# Substitutions in a minibinder against a DNA repair methyltransferase

A tryptophan on a helix was the most distinctive residue of the site on the target, methylated-DNA--protein-cysteine methyltransferase from Bacteroidota. The site also included a methionine, a pair of phenylalanines and loops rich in polar residues. The binder was a helical protein of 86 residues.

Target sequence: MKGSKPHKTSLKKVLPSGQPENDFFNQVWDIVRQVPKGRVTSYGAIAAALGVKSGARMVGWAMNSSHGQTPTVPAHRVVNRLGQLSGKNHFPSPTRMQELLEKEKIRVINDQIIDFEKHFWDPLKEL

Starting binder sequence: GKPMSELSKEELLKHMRELAKKLEENLEEDFTDKDGELIAVALQAIYGPENAPLFLEFLEAVDEPEIDNKIIVSIAKRLIEAVEKA

In silico complex, binder last:
Amino acid sequence: MKGSKPHKTSLKKVLPSGQPENDFFNQVWDIVRQVPKGRVTSYGAIAAALGVKSGARMVGWAMNSSHGQTPTVPAHRVVNRLGQLSGKNHFPSPTRMQELLEKEKIRVINDQIIDFEKHFWDPLKEL
Amino acid sequence: GKPMSELSKEELLKHMRELAKKLEENLEEDFTDKDGELIAVALQAIYGPENAPLFLEFLEAVDEPEIDNKIIVSIAKRLIEAVEKA
Repeated sequence: MKGSKPHKTSLKKVLPSGQPENDFFNQVWDIVRQVPKGRVTSYGAIAAALGVKSGARMVGWAMNSSHGQTPTVPAHRVVNRLGQLSGKNHFPSPTRMQELLEKEKIRVINDQIIDFEKHFWDPLKEL
Repeated sequence: GKPMSELSKEELLKHMRELAKKLEENLEEDFTDKDGELIAVALQAIYGPENAPLFLEFLEAVDEPEIDNKIIVSIAKRLIEAVEKA
């Protein structure tokens, strides 16, 4: 049996109609560029918006390649599902991600966004 | 080292071949986050409808709590061929 497509509806949304104008990384980055200043989203929320079940790991790898992209990808606005700065080590210094968030009036203590739910931006609801 | 997104085609192929060899020689080898990132970058480099099945196979493979390195080796070898032709 060839690797049949299981009944995972989210995978079909990653490759809509077989006409990919943007690859997966660019689709991730395009969503992240739309996260407003002062708001954050999560790897899992991005994956859900792209229809990729349990695709948070793949979104994480796309975010690792987001630094230096044009137009700028505000990578500091993507955190894990608990509001933690799990991606901070891909920034130029261990504190840079927190510094960027604090410039946007988002408080961070011990790599945890304070009042995460108030800052949360869900692309399925808000795009 | 430089970011994976800045690797040349030849550097990417070298790392991909090393990964495939490492995992094939010992299927119990840990599949690391860096291994996954390398494959993701390579898939990005050859993105297109002809390679969509490979992308979907990788998405499913890394969705599992335990990574099956036999599946990863199969994906990596096919990915190497696709990158070589690009």

All structures and effects described here came from computation, and none was measured in an experiment. The starting design met the target mainly through its second and third helices, and served as the first lead. Each candidate was made from the current lead and compared with it.

## 1. Gly36Val/Phe58Met

Binder Gly36, in helix 2, grazed target Trp61, while binder Phe58, in helix 3, lay against target Met58 and Trp61. The predicted effect was strongly negative, and the starting design was kept. The candidate could not be placed reliably on the target. Crowding by valine or loss of the aromatic ring could have been responsible.

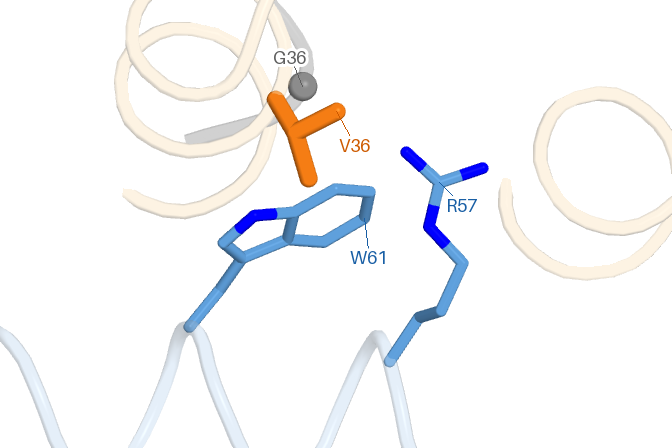
Gly36Val is laid onto the earlier pose, with the old residue in gray, the new side chain in orange and target Arg57 and Trp61 in blue. Each close-up shows one of several predicted models, with close polar atoms joined by dashes; only those that persist from model to model count as bonds in the text.

## 2. Val62Leu

Binder Val62, in helix 3, touched target Trp61. The substitution was predicted to strengthen binding, and this candidate became the current lead. Leucine kept that contact and also reached target Met58, although binder Leu59 lost touch with the methionine. The longer side chain probably filled the space beside the tryptophan better.

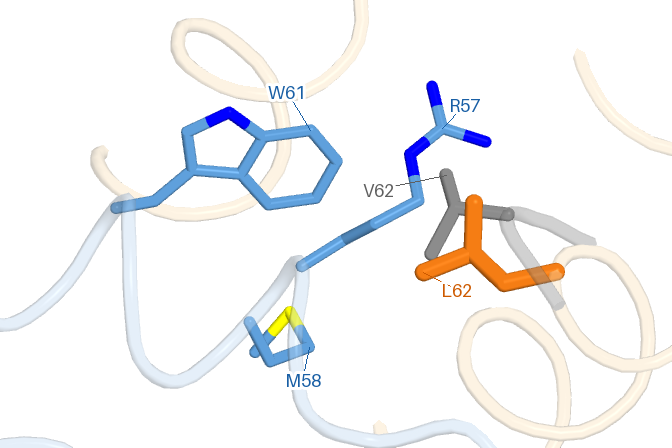
Val62Leu is shown with target Arg57, Met58 and Trp61.

## 3. Gly36Ile/Phe58Ile

Binder Gly36 still brushed target Trp61, and binder Phe58 rested on target Met58 and Trp61. By the model, this candidate was far less likely to bind. No dependable bound structure emerged. Isoleucine branches close to the backbone and may have been too bulky at one position or a poor replacement for a flat ring at the other.

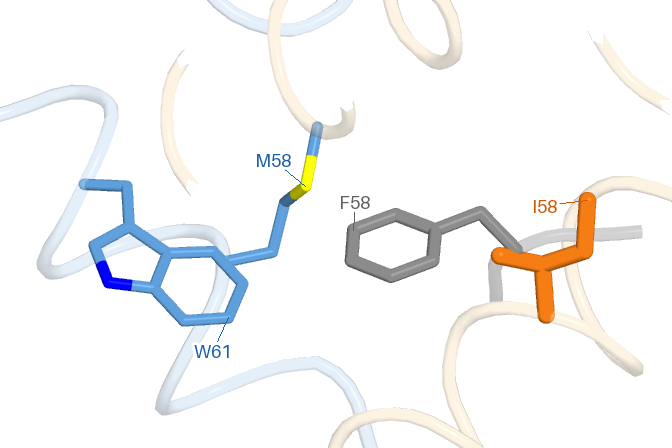
Phe58Ile is shown with target Met58 and Trp61.

## 4. Tyr47Trp/Leu62Phe

Tyr47, in a binder loop, lightly touched target Asp23, and binder Leu62 contacted target Met58 and Trp61. The pair was expected to reduce affinity and was dropped. The new tryptophan spread over target Val14, Pro16, Asp23 and Phe24, while phenylalanine met target Arg57 and Trp61. Broader contact evidently did not ensure a better fit, though neither substitution could be blamed alone.

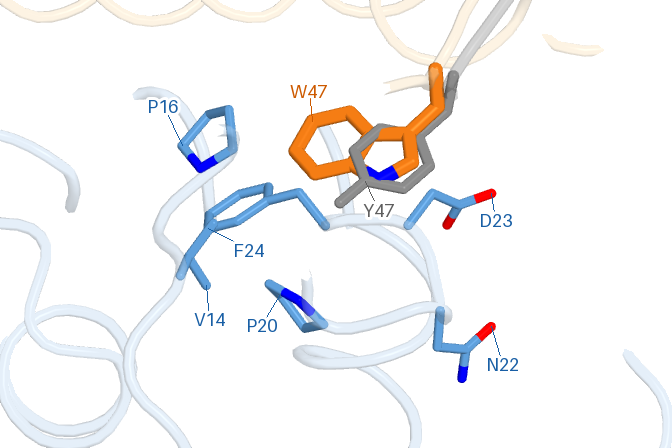
Tyr47Trp is shown among target Val14, Pro16, Asp23 and Phe24.

## 5. Ala40Val/Tyr47Ser

Binder Ala40, in helix 2, nestled among target Phe25, Met58 and Trp61, while binder Tyr47 skimmed target Asp23. Binding was predicted to weaken greatly. Valine kept alanine's partners and binder Leu59 regained target Met58, but serine made no lasting contact. Valine may have overfilled a tight space, or the loop may have needed its aromatic ring.

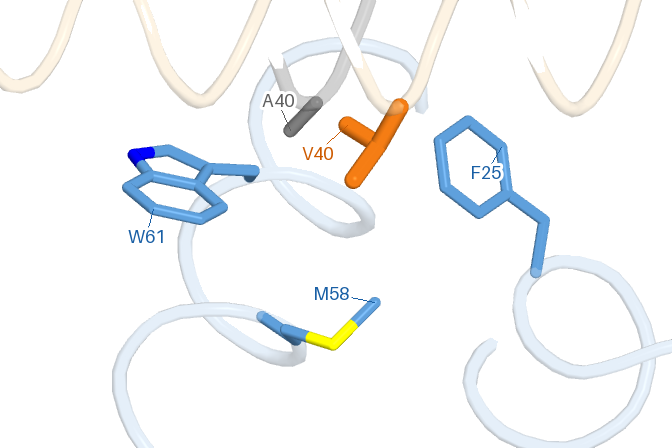
Ala40Val is shown with target Phe25, Met58 and Trp61.

## 6. Gln44Asn/Leu59Val

Binder Gln44, in helix 2, hydrogen-bonded to target Asp23 and touched target Phe25. Binder Leu59, in helix 3, leaned on target Val52. The predicted effect of shortening both was positive, and both substitutions were carried forward.

The binder shifted, and Asn44 kept the Asp23 bond while adding hydrogen bonds to the backbone of target Phe24 and Phe25. Binder Val59 touched target Val52 and Met58, binder Tyr47 gained target Phe24, and binder Leu62 lost target Met58. The shorter amide plausibly matched the target's backbone better, although its share of the gain was not isolated.

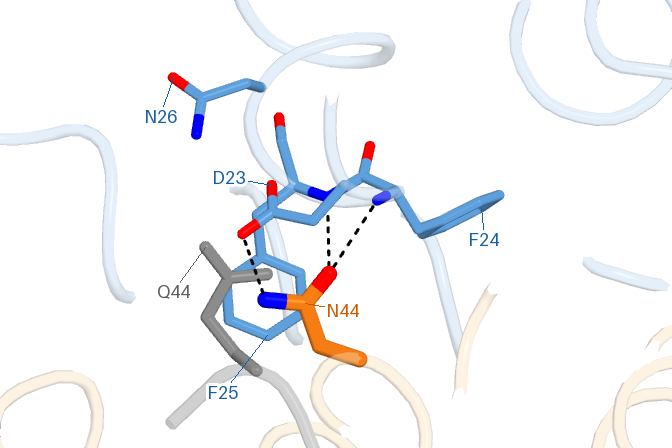
Gln44Asn is shown with target Asp23, Phe24, Phe25 and Asn26.

## 7. Phe55Tyr

Binder Phe55, in helix 3, sat against target Phe24 and Met58. Adding a hydroxyl was predicted to weaken binding. Tyrosine kept both partners, but the binder moved, separating its Tyr47 from target Phe24 and its Val59 from target Val52. This nonpolar patch probably could not accommodate the polar group without rearrangement.

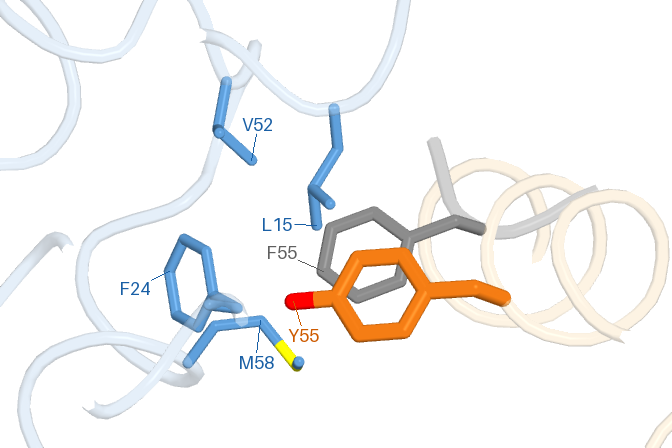
Phe55Tyr is shown with target Leu15, Phe24, Val52 and Met58.

## 8. Phe31Tyr/Tyr47Trp

Both positions lay in binder loops, with Phe31 against target Trp61 and Tyr47 against target Pro20, Asp23, Phe24 and Gln27. The model rated this candidate less likely to bind. Tyr31 traded the tryptophan contact for a hydrogen bond to target Arg57. Trp47 touched target Val14, Asp23 and Phe24 and hydrogen-bonded to the backbone of target Asn22. The new bonds apparently did not repay the lost packing. As in candidate 4, Tyr47Trp came with another substitution, so its own effect remained uncertain.

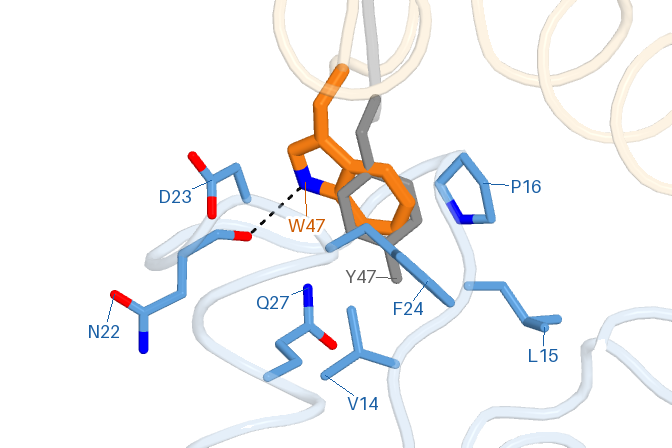
Tyr47Trp is shown with target Val14, Asn22, Asp23, Phe24 and Gln27.

## 9. Gly36Ser/Leu62Phe

Binder Gly36 just reached target Trp61. Binder Leu62 pressed on the same ring and made a backbone hydrogen bond to target Arg57. The substitutions were expected to reduce affinity sharply. Phenylalanine preserved leucine's contacts, whereas serine now pressed on Trp61, and binder Asp33 lost a hydrogen bond to that residue. Even a small side chain at position 36 may have disturbed the fit around the tryptophan, though Phe62 could also have contributed.

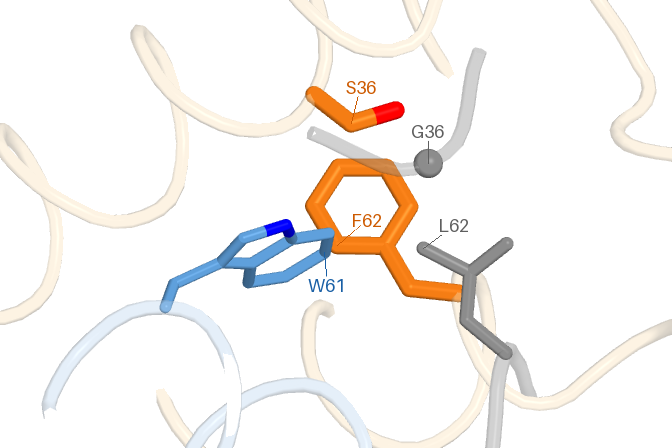
Leu62Phe and Gly36Ser are shown with target Trp61.

## 10. Gly36Phe/Asn44Trp

Binder Gly36 bordered target Trp61, while binder Asn44 hydrogen-bonded to target Asp23 and the backbone of Phe24 and Phe25. The predicted effect was large and negative. In a shifted pose, Phe36 met target Trp61, and Trp44 lay on target Phe25, Trp29 and Gln69 without asparagine's bonds. Binder Ala40 lost target Met58, and binder Tyr47 lost target Asp23 and Phe24. Either large ring could have displaced the binder.

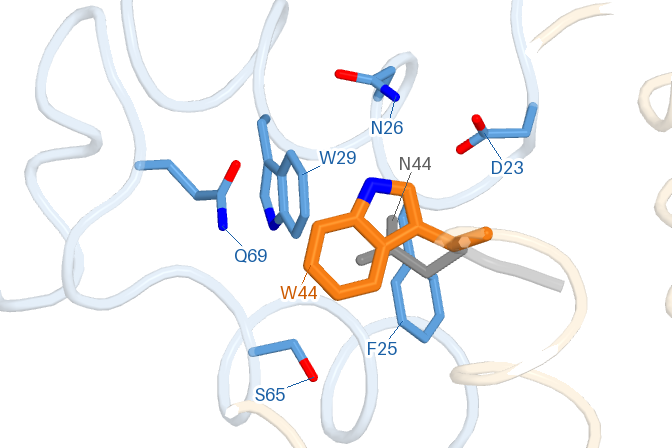
Asn44Trp is shown near target Asp23, Phe25, Trp29 and Gln69, with the old binder laid onto the new pose.

## 11. Asn44Trp

Here binder Asn44, with its bonds to target Asp23, Phe24 and Phe25, was replaced alone. This was predicted to weaken binding severely. Tryptophan touched target Asp23, Phe25 and Trp29 but made none of those bonds. As the binder shifted, its Ala40 left target Met58 and its Tyr47 left target Phe24, while its Ser5 and Leu62 gained target Ser65 and Met58, respectively. Asn44Trp thus sufficed for a large loss, probably because a bulky ring could not reproduce the amide's close polar fit.

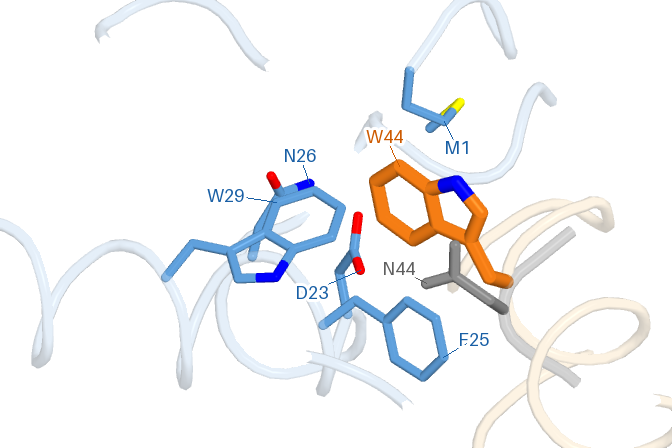
Asn44Trp is shown near target Asp23, Phe25, Asn26 and Trp29, with the old binder laid onto the new pose.

## 12. Glu37Leu/Pro49Ser

Binder Glu37, in helix 2, contacted target Asn64, and binder Pro49, in helix 3, contacted target Gln19. The predicted effect was about neutral, and the current lead was retained. Leucine lay against target Trp61, while serine only skimmed target Gly18 and Pro20. Both positions may have been tolerant, or a gain and a loss may have cancelled.

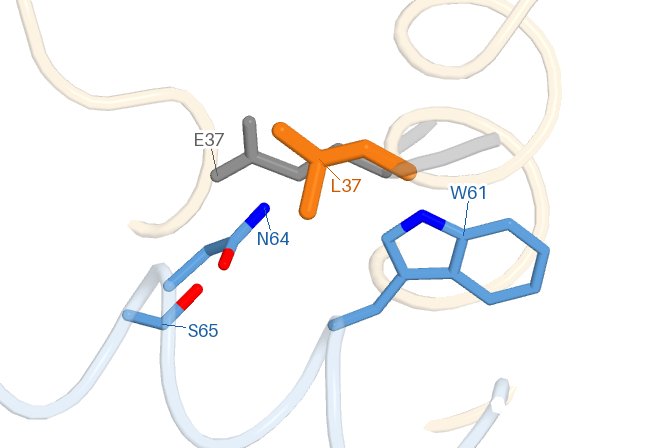
Glu37Leu is shown with target Trp61, Asn64 and Ser65.

## 13. Asn44Lys/Phe55Ile

Binder Asn44 bonded to the target segment from Asp23 to Phe25, and binder Phe55 covered target Phe24 and Met58. The candidate was much less likely to bind, by the model, and its position on the target was unresolved. Although lysine can pair with aspartate, it probably could not replace the amide's backbone bonds, and isoleucine may have left the nonpolar patch underfilled.

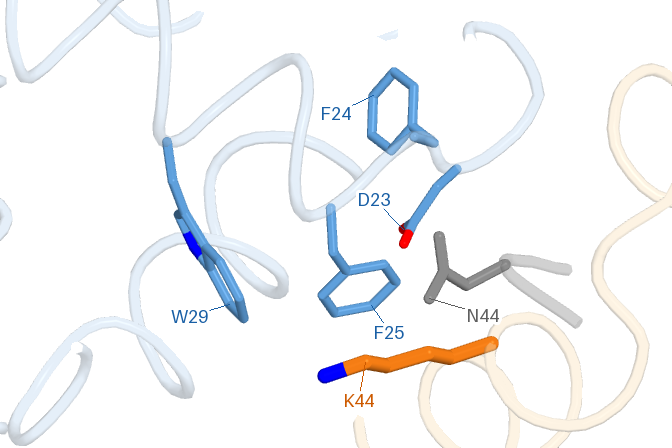
Asn44Lys is shown with target Asp23, Phe24, Phe25 and Trp29.

## 14. Pro49Val/Ala52Met

In binder helix 3, Pro49 rested on target Gln19, and Ala52 had no consistent target partner. The pair was expected to enhance affinity, and this candidate became the current lead. Val49 kept the Gln19 contact and added a backbone hydrogen bond to it, and binder Glu50 also bonded to that glutamine. Replacing proline frees a backbone NH, which may have enabled this arrangement. Binder Met52 made no regular target contact, so the contacts did not explain any part it played.

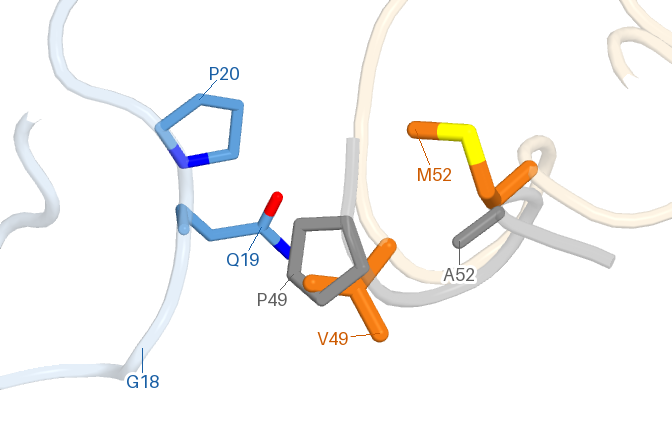
Pro49Val and Ala52Met are shown with target Gly18, Gln19 and Pro20.

## 15. Ala40Tyr/Val41Ile

In binder helix 2, Ala40 fitted against target Met58 and Trp61, and Val41 against target Phe25. A steep reduction in affinity was expected, and no trustworthy complex was obtained. Tyrosine was probably too large for alanine's place. This agreed with candidate 5, although neither candidate changed position 40 alone.

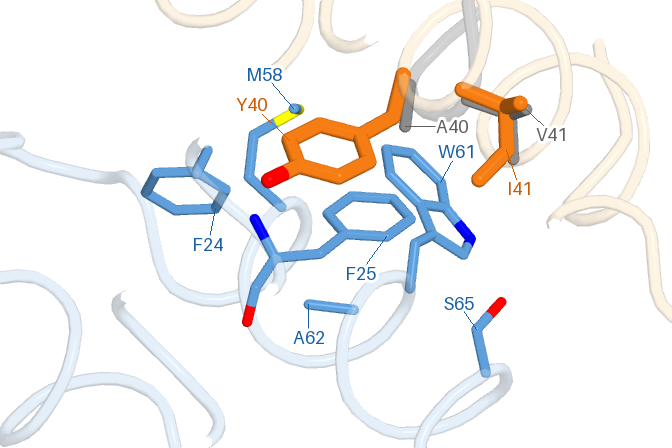
Ala40Tyr and Val41Ile are laid onto the earlier pose beside target Phe24, Phe25, Met58 and Trp61.

## 16. Phe55Arg/Leu62Glu

Binder Phe55 touched target Phe24, Val52 and Met58, while binder Leu62 touched target Arg57 and Trp61. The predicted effect was strongly negative, with no reliable bound arrangement. Placing charges against largely nonpolar surfaces probably cost more than any pairing of glutamate with target Arg57 could return.

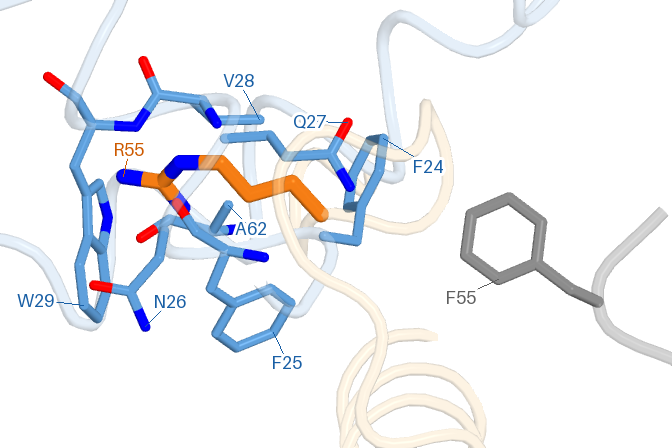
Phe55Arg is laid onto the earlier pose, with target residues including Phe24, Phe25, Gln27 and Val28.

## What the predictions favored

Candidate 14 was the best overall. It carried Gln44Asn/Pro49Val/Ala52Met/Leu59Val/Val62Leu, had a confidently modelled interface, and was predicted to be far more likely to bind than the starting design.

Final binder sequence: GKPMSELSKEELLKHMRELAKKLEENLEEDFTDKDGELIAVALNAIYGVENMPLFLEFVEALDEPEIDNKIIVSIAKRLIEAVEKA

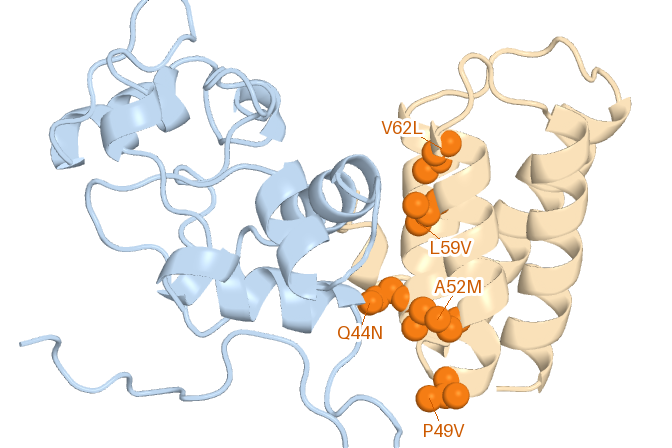
The final complex is shown with the target in pale blue, the binder in pale orange and the side chains that differ from the start as orange spheres.

The predictions favored a close, mostly nonpolar fit around target Trp61 and Met58. The binder supplied this with small residues at Gly36 and Ala40, aromatic rings at Phe55 and Phe58, and leucine in preference to valine at position 62. Nearby, binder Val41 covered target Phe25, Val59 covered target Val52, and Tyr47 lay across target Pro20, Asp23 and Phe24.

Around this core, the model favored well-placed hydrogen bonds, notably from the short amide of binder Asn44 to target Asp23 and the adjoining backbone. Binder Asp33, Glu37 and Asp63 bonded to target Trp61, Asn64 and Ser54, respectively, while binder Glu50 and the backbone of Val49 engaged target Gln19.

The clearest choices to avoid, each tested alone, were tryptophan at binder position 44 and tyrosine at 55. With less certainty, paired substitutions argued against larger residues at 36 and 40, loss of the ring at 55 or 58, replacement of Tyr47, phenylalanine at 62, and charges at 44, 55 or 62.